# Fitting a nanobody to a HEPN domain

The target is a HEPN AbiU2-like domain-containing protein from Gammaproteobacteria. Its binding site is mostly helical, with a few loop residues, and mixes aromatic and charged side chains.

Target sequence: MRVADKILTDIEDSLLKAEASYQLWWGIKHHGITEHYGALNDLDYVDFFHASIPIYLQSIFICLSKVFDRAGDLSGIRALKRELTNIGQESISDQISSILERNVDQIKSIKGIRDQSVGHRKTSKTVDDIYSENPITPDEIKALIDDLKSVVELASKAFERQSNVLSTQRYLNATINLMVALKKT

Starting nanobody: QWQLVESGGGLVQAGGSLRLSCTASGRTLRNSVIGWYRQTAGNEREWVAFIDRYDTTNYADSVKGRFTISRDNAKNTVYLQMNSLKPEDTAVYYCARLEGKFGSDKPTLYWGQGTPVTVSS

Backbone model:
């Protein structure tokens, strides 16, 4: 297996987990918006939803930040761009840089949220404080996921490999189906 | 510096149909949560429908089966197809972009200017 294949597979795995977590999170929030706290606030279910929402959010930020991590010489966007340069694909490396540049603020916020959510948070800093210090919206996360899929597609073409990014709503659909089933009971 | 612009309103007979459009300038509606609301004189704006970033749709009970919301990303437009219109559907219709925040339950709404719809009996 080429080094580039391993790098791209690692990025694909991180991106797939981020997207799945995002769909699970949004499926819960979507139901809450449309049903005005029905099952979300039911005493039989409230603890499940209140615990799940922050877990899925943490997973989104952890998995996305892995794509941009500096500590891994073996994976991530830095390693991918190095391998593109090694095969003379500077034009594709520049296109990837352009995609990253339009997301630079979002990437910074994701790393900031990851650092404050994974590490021990000081008792004086609330969840609201973390998000106000690291502004990012759900729309911006979705756009970043879409842009990262484009990065994988561009790089996969350069390495003459089949990309493995999935365009799926299966996790969202499953979450909505679960919420509908809970409503029926 | 972007705006939502509604169009397609007008006068229609009961039982008729209208298609409203919500178009954004200067910003893509891809991945946006877009809702339609309506307001009658002297009342608060009432939610009608929304389409989320995955194109999942939801409707108020009063319009289910009659109204359909859809998105065309190539035209940067969200539509509200209104069929089997009733005089009770008479209102000013607004589209809104719902900008959520991870740390808050309350989204920020960015409103269009509205398009009036009159359904005569």
């Amino acid at each position: 297996m080429r080094v580039a294949d391993k790098i791209l597979t690692d990025i694909e795995d991180s991106l797939l987990k981020a997207e799945a977590s995002y769909q699970l999170w949004w499926g819960i929030k979507h139901h809450g918006i449309t049903e005005h706290y029905g099952a979300l606030n039911d005493l039989d279910y409230v603890d499940f939803f209140h615990a799940s929402i922050p877990i899925y959010l943490q997973s989104i930020f952890i998995c996305l930040s892995k794509v941009f991590d500096r500590a891994g010489d073996l994976s991530g966007i830095r390693a991918l761009k190095r391998e593109l340069t090694n095969i003379g694909q500077e034009s594709i490396s520049d296109q990837i840089s352009s995609i990253l540049e339009r997301n630079v603020d979002q990437i910074k916020s994701i790393k900031g949220i990851r650092d404050q959510s994974v590490g021990h948070r000081k008792t004086s800093k609330t969840v609201d404080d973390i998000y106000s210090e690291n502004p990012i919206t759900p729309d911006e996360i979705k756009a970043l996921i879409d842009d990262l899929k484009s990065v994988v597609e561009l790089a996969s073409k350069a390495f003459e490999r089949q990309s493995n990014v999935l365009s799926t709503q299966r996790y969202l659909n499953a979450t909505i189906n679960l919420m509908v089933a809970l409503k029926k009971t | 510096q972007w705006q939502l612009v509604e169009s397609g309103g007008g006068l229609v007979q009961a039982g008729g149909s209208l298609r409203l459009s919500c178009t954004a300038s200067g910003r893509t509606l891809r991945n946006s949560v877009i809702g339609w609301y309506r307001q009658t004189a002297g009342n608060e704006r009432e939610w009608v429908a929304f389409i989320d970033r995955y194109d999942t749709t939801n409707y108020a009970d009063s319009v289910k089966g009659r109204f359909t919301i859809s998105r065309d990303n190539a035209k940067n437009t969200v539509y509200l197809q209104m069929n089997s219109l009733k005089p009770e559907d008479t209102a000013v219709y607004y589209c809104a972009r719902l900008e959520g925040k991870f740390g808050s339950d309350k989204p920020t709404l960015y409103w269009g200017q509205g398009t009036p719809v009159t359904v005569s009996s």

All structures and outcomes here are computed predictions, and none has been checked by experiment. Residues are numbered sequentially along each chain, without an antibody scheme. Each step makes one substitution in the parent, the best design so far, within the nanobody's binding loops (CDR1, CDR2 and CDR3).

## CDR2 and CDR1 against the helices

Step 1 is T56V in CDR2, where threonine only grazes target H30, L172 and I176. Does the binder become less sticky?

Prediction: No, it becomes stickier, and T56V is kept. Valine rests against target H31 and I176. Trading a hydroxyl for a methyl probably suits this partly nonpolar patch.

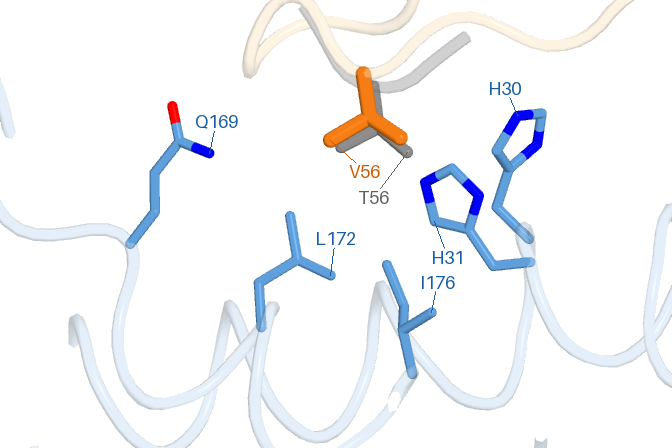
T56V beside target H30, H31, L172 and I176, with the old side chain gray, the new one orange and target residues blue. Dashes in these pictures mark polar contacts in a single prediction; only those that persist from model to model count as bonds in the text.

Step 2, V56I, lengthens the valine that meets target H31 and I176. Is it true that this would impair recognition?

Prediction: Not true; recognition stays about steady, and the parent is retained. Isoleucine touches the same residues, while binder N31 loses its hydrogen bond to target D146. The extra carbon seems to add little.

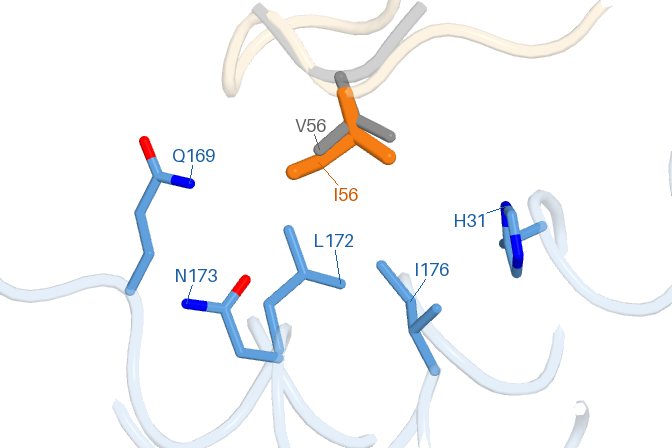
V56I near target H31, L172 and I176.

Step 3 is N31Y in CDR1, where asparagine hydrogen-bonds to target K142 and D146 and leans on K142. Could tyrosine give a tighter hold?

Prediction: Yes, a tighter hold, and N31Y joins the parent. Tyrosine keeps a hydrogen bond to target D146 and lies along D139, K142, A143 and D146. Its ring likely helps by covering more helix while still offering a polar tip.

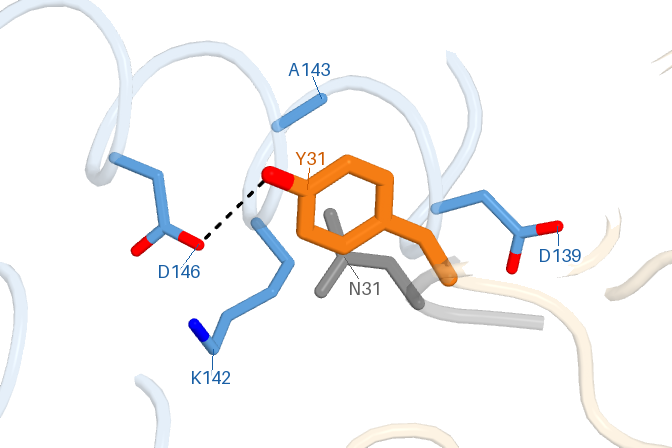
N31Y with target D139, K142, A143 and D146.

## The CDR3 edge and the CDR2 contacts

Step 4, G103Y, replaces a CDR3 glycine that just brushes target D128 and Y131. Is this variant less sticky?

Prediction: No, about equally sticky, so glycine stays. Tyrosine contacts target V127, D128 and Y131, and binder D105 now reaches target I33. The contacts do not explain why this brings no gain.

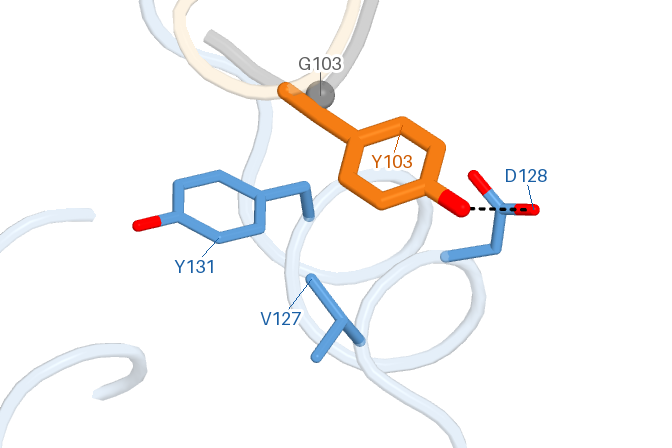
G103Y beside target V127, D128 and Y131.

Step 5 is R53W in CDR2. Arginine touches target Y22, W26, P138, D139 and K142, with a hydrogen bond to Y22 and a salt bridge to D139. Would tryptophan impair recognition?

Prediction: No, recognition is much the same, and the parent stands. Tryptophan meets target W26, P138, D139 and K142 without either polar bond, and binder Y31 loses contact with target D139. Its broad ring may offset those losses.

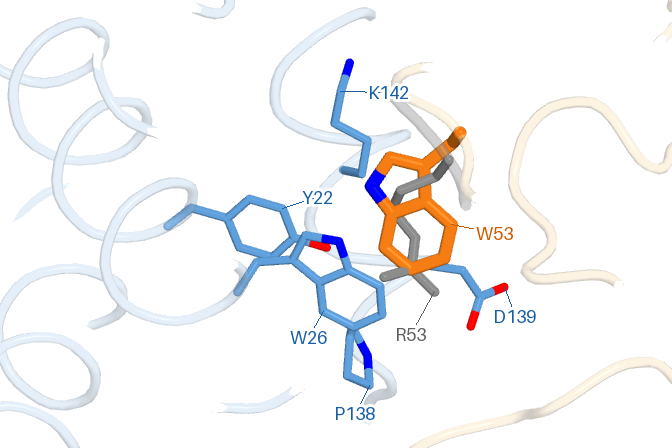
R53W among target Y22, W26, P138, D139 and K142.

Step 6 repeats V56I on the parent carrying Y31, where valine's only steady partner is target H31. Could it tighten the hold here?

Prediction: No, the hold stays similar, and valine remains. Isoleucine reaches target L172 as well as H31, but valine is apparently large enough.

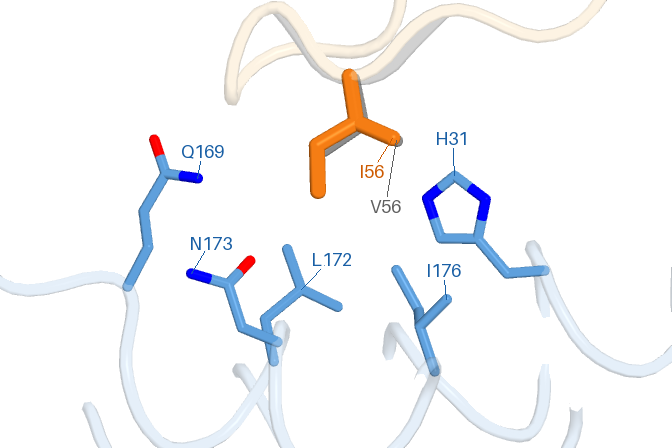
V56I with target H31, Q169, L172, N173 and I176.

## Around the target's K142 and W26

Step 7, Y31Q, replaces the tyrosine that spans target D139, K142 and A143 and hydrogen-bonds to D146. Does the binder lose stickiness?

Prediction: Yes, it is far less sticky, so tyrosine stays. The variant cannot be placed reliably on the target. Glutamine can form hydrogen bonds, but probably cannot stand in for a flat, rigid ring.

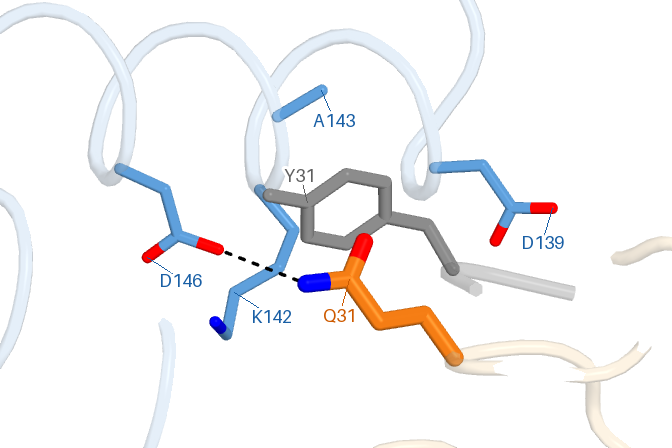
Y31Q near target D139, K142, A143 and D146.

Step 8, R53F, removes the arginine that bonds with target Y22 and D139 and lies against W26, P138 and K142. Is it true that recognition would suffer?

Prediction: Not true; it stays about level, and the parent is unchanged. Phenylalanine contacts target Y22, W26, D139 and K142, while binder Y31 loses touch with target D139. As with tryptophan, ring packing may compensate for the polar bonds.

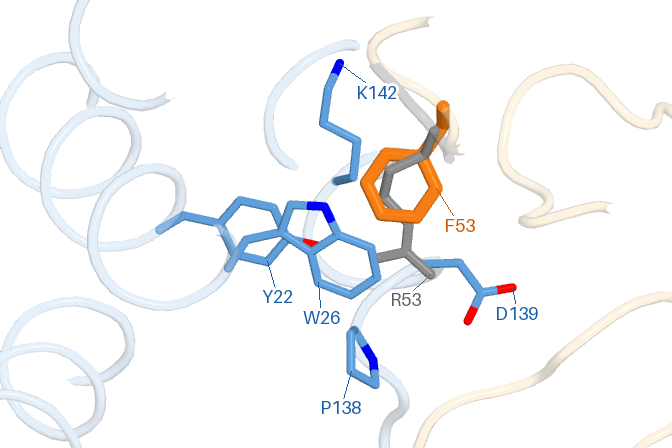
R53F among target Y22, W26, P138, D139 and K142.

Step 9 is Y54E in CDR2, where tyrosine nestles among target Y22, Q23, W26, K142, Q169 and L172. Could glutamate give a firmer hold?

Prediction: No, a far looser one, and Y54E is dropped. No dependable binding arrangement emerges. Losing the ring and putting a charge among aromatic and aliphatic neighbours are both likely to be costly.

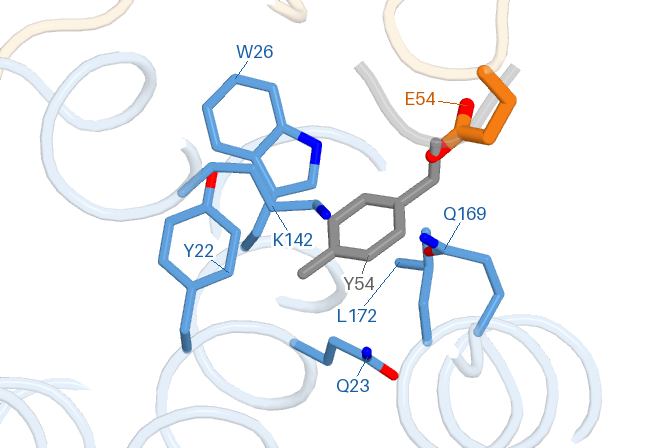
Y54E with target Y22, Q23, W26, K142, Q169 and L172.

Step 10, D52S, shortens a CDR2 aspartate that sits against target W26 and hydrogen-bonds to both W26 and H31. Does stickiness fall?

Prediction: Yes, sharply, so aspartate stays. The binder's position becomes uncertain. Serine is uncharged and may be too short to bridge the two target residues.

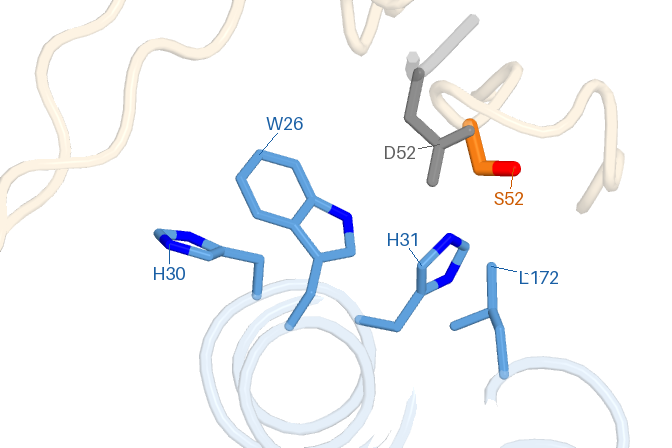
D52S beside target W26, H30, H31 and L172.

Step 11, Y31R, puts a positive charge where tyrosine meets target D139, K142, A143 and D146. Would that impair recognition?

Prediction: Yes, severely, and the parent keeps tyrosine. There is no trustworthy model of this complex. Despite the nearby aspartates, arginine fares like glutamine, which suggests that the ring's shape matters more than charge pairing.

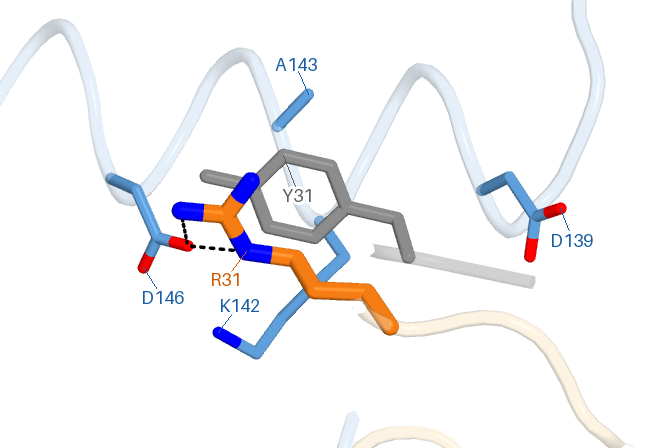
Y31R near target D139, K142, A143 and D146.

## From the target's D128 across to W26

Step 12 is G103N, at the CDR3 glycine that skims target D128 and Y131. Could asparagine tighten the hold?

Prediction: Yes, the hold is tighter, and G103N is carried forward. Asparagine hydrogen-bonds to target D128 and rests on Y131. Since tyrosine here added contact without benefit, the hydrogen bond is a plausible reason.

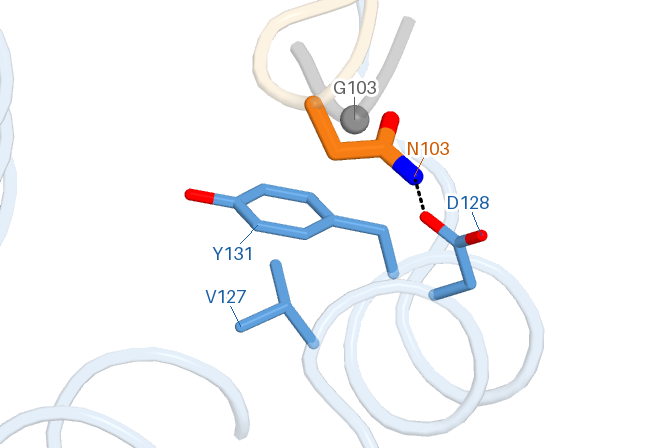
G103N beside target V127, D128 and Y131.

Step 13 repeats R53F. In this parent, arginine still hydrogen-bonds to target Y22 and touches W26, P138, D139 and K142, but forms no salt bridge. Is the variant less sticky?

Prediction: No, about as sticky, and arginine remains. Phenylalanine meets target Y22, W26, D139 and K142. Target D139 loses its contact with binder Y31 and its salt bridge with binder R97, and binder D52 no longer presses against target W26. The contacts leave it unclear why these losses cost so little.

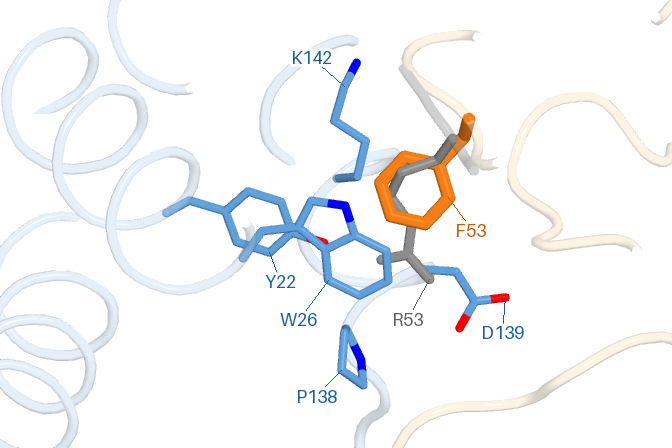
R53F with target Y22, W26, P138, D139 and K142.

Step 14, V33L, enlarges a CDR1 valine that leans on target W26. Is it true that this would impair recognition?

Prediction: True, recognition is impaired, so valine stays. Leucine touches target H30 as well as W26. Its extra length may crowd this spot, or the loop may prefer valine's branching near the backbone.

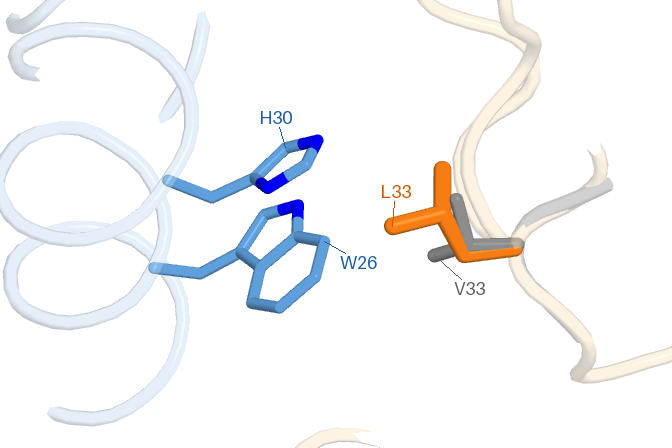
V33L beside target W26 and H30.

## Along CDR3

Step 15, K106I, replaces a CDR3 lysine with no lasting target contact. Could isoleucine give a tighter hold?

Prediction: No, a much looser hold, and lysine is retained. Isoleucine has no consistent target partner either, so contacts do not explain the result. A change in loop shape is one possibility.

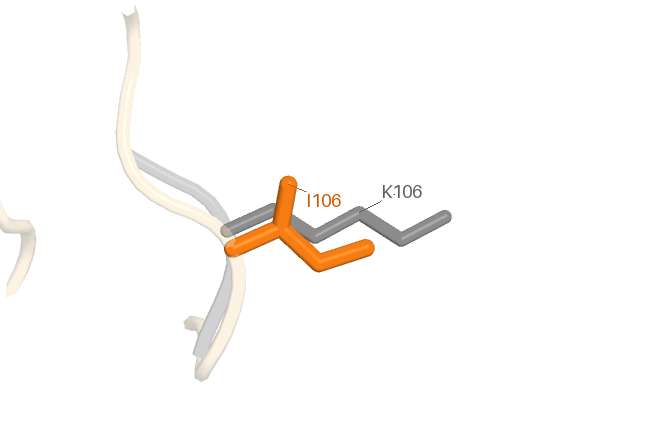
K106I, with no target residue close enough to draw.

Step 16 is E99I in CDR3, where glutamate lies against target T137. Does the binder become less sticky?

Prediction: Yes, far less sticky, and E99I is set aside. The variant finds no convincing placement on the target. Glutamate's modest contact hardly accounts for that, so it may also support the loop's conformation.

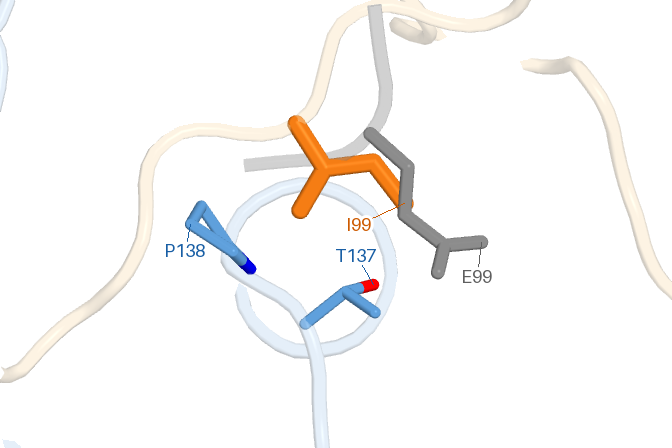
E99I near target T137 and P138.

## The whole interface

The best design is T56V+N31Y+G103N. It is predicted to bind far better than the starting nanobody, and its interface is modelled with confidence.

Final sequence: QWQLVESGGGLVQAGGSLRLSCTASGRTLRYSVIGWYRQTAGNEREWVAFIDRYDVTNYADSVKGRFTISRDNAKNTVYLQMNSLKPEDTAVYYCARLEGKFNSDKPTLYWGQGTPVTVSS

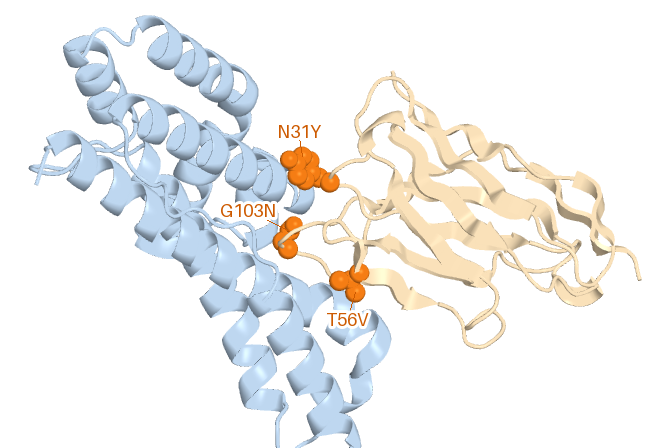
The final complex, with the target pale blue, the binder pale orange and side chains that differ from the start as orange spheres.

What does this target want from a binder? The predictions favor aromatic rings supported by well-placed polar groups. Binder Y31 covers the target helix from D139 to D146, and binder Y54 sits among target Y22, W26 and L172. Binder F102, never varied, fills a largely hydrophobic patch that includes target W25, L57, F61 and I141.

Among polar side chains, the models favor binder D52 for its hydrogen bonds to target W26 and H31, and binder N103 for its bond to target D128. They also show salt bridges from binder R30, R97 and D105 to target D146, D139 and K29, respectively, though no step changes those residues.

Valine suits binder positions 33 and 56. Isoleucine does about as well at 56, and position 53 accepts arginine, phenylalanine or tryptophan. The predictions argue against removing the rings at binder positions 31 and 54, shortening D52 to serine, enlarging V33 to leucine, or replacing E99 or K106 with isoleucine. Extra contact alone does not ensure better predicted binding, and a residue with little target contact may still be costly to change.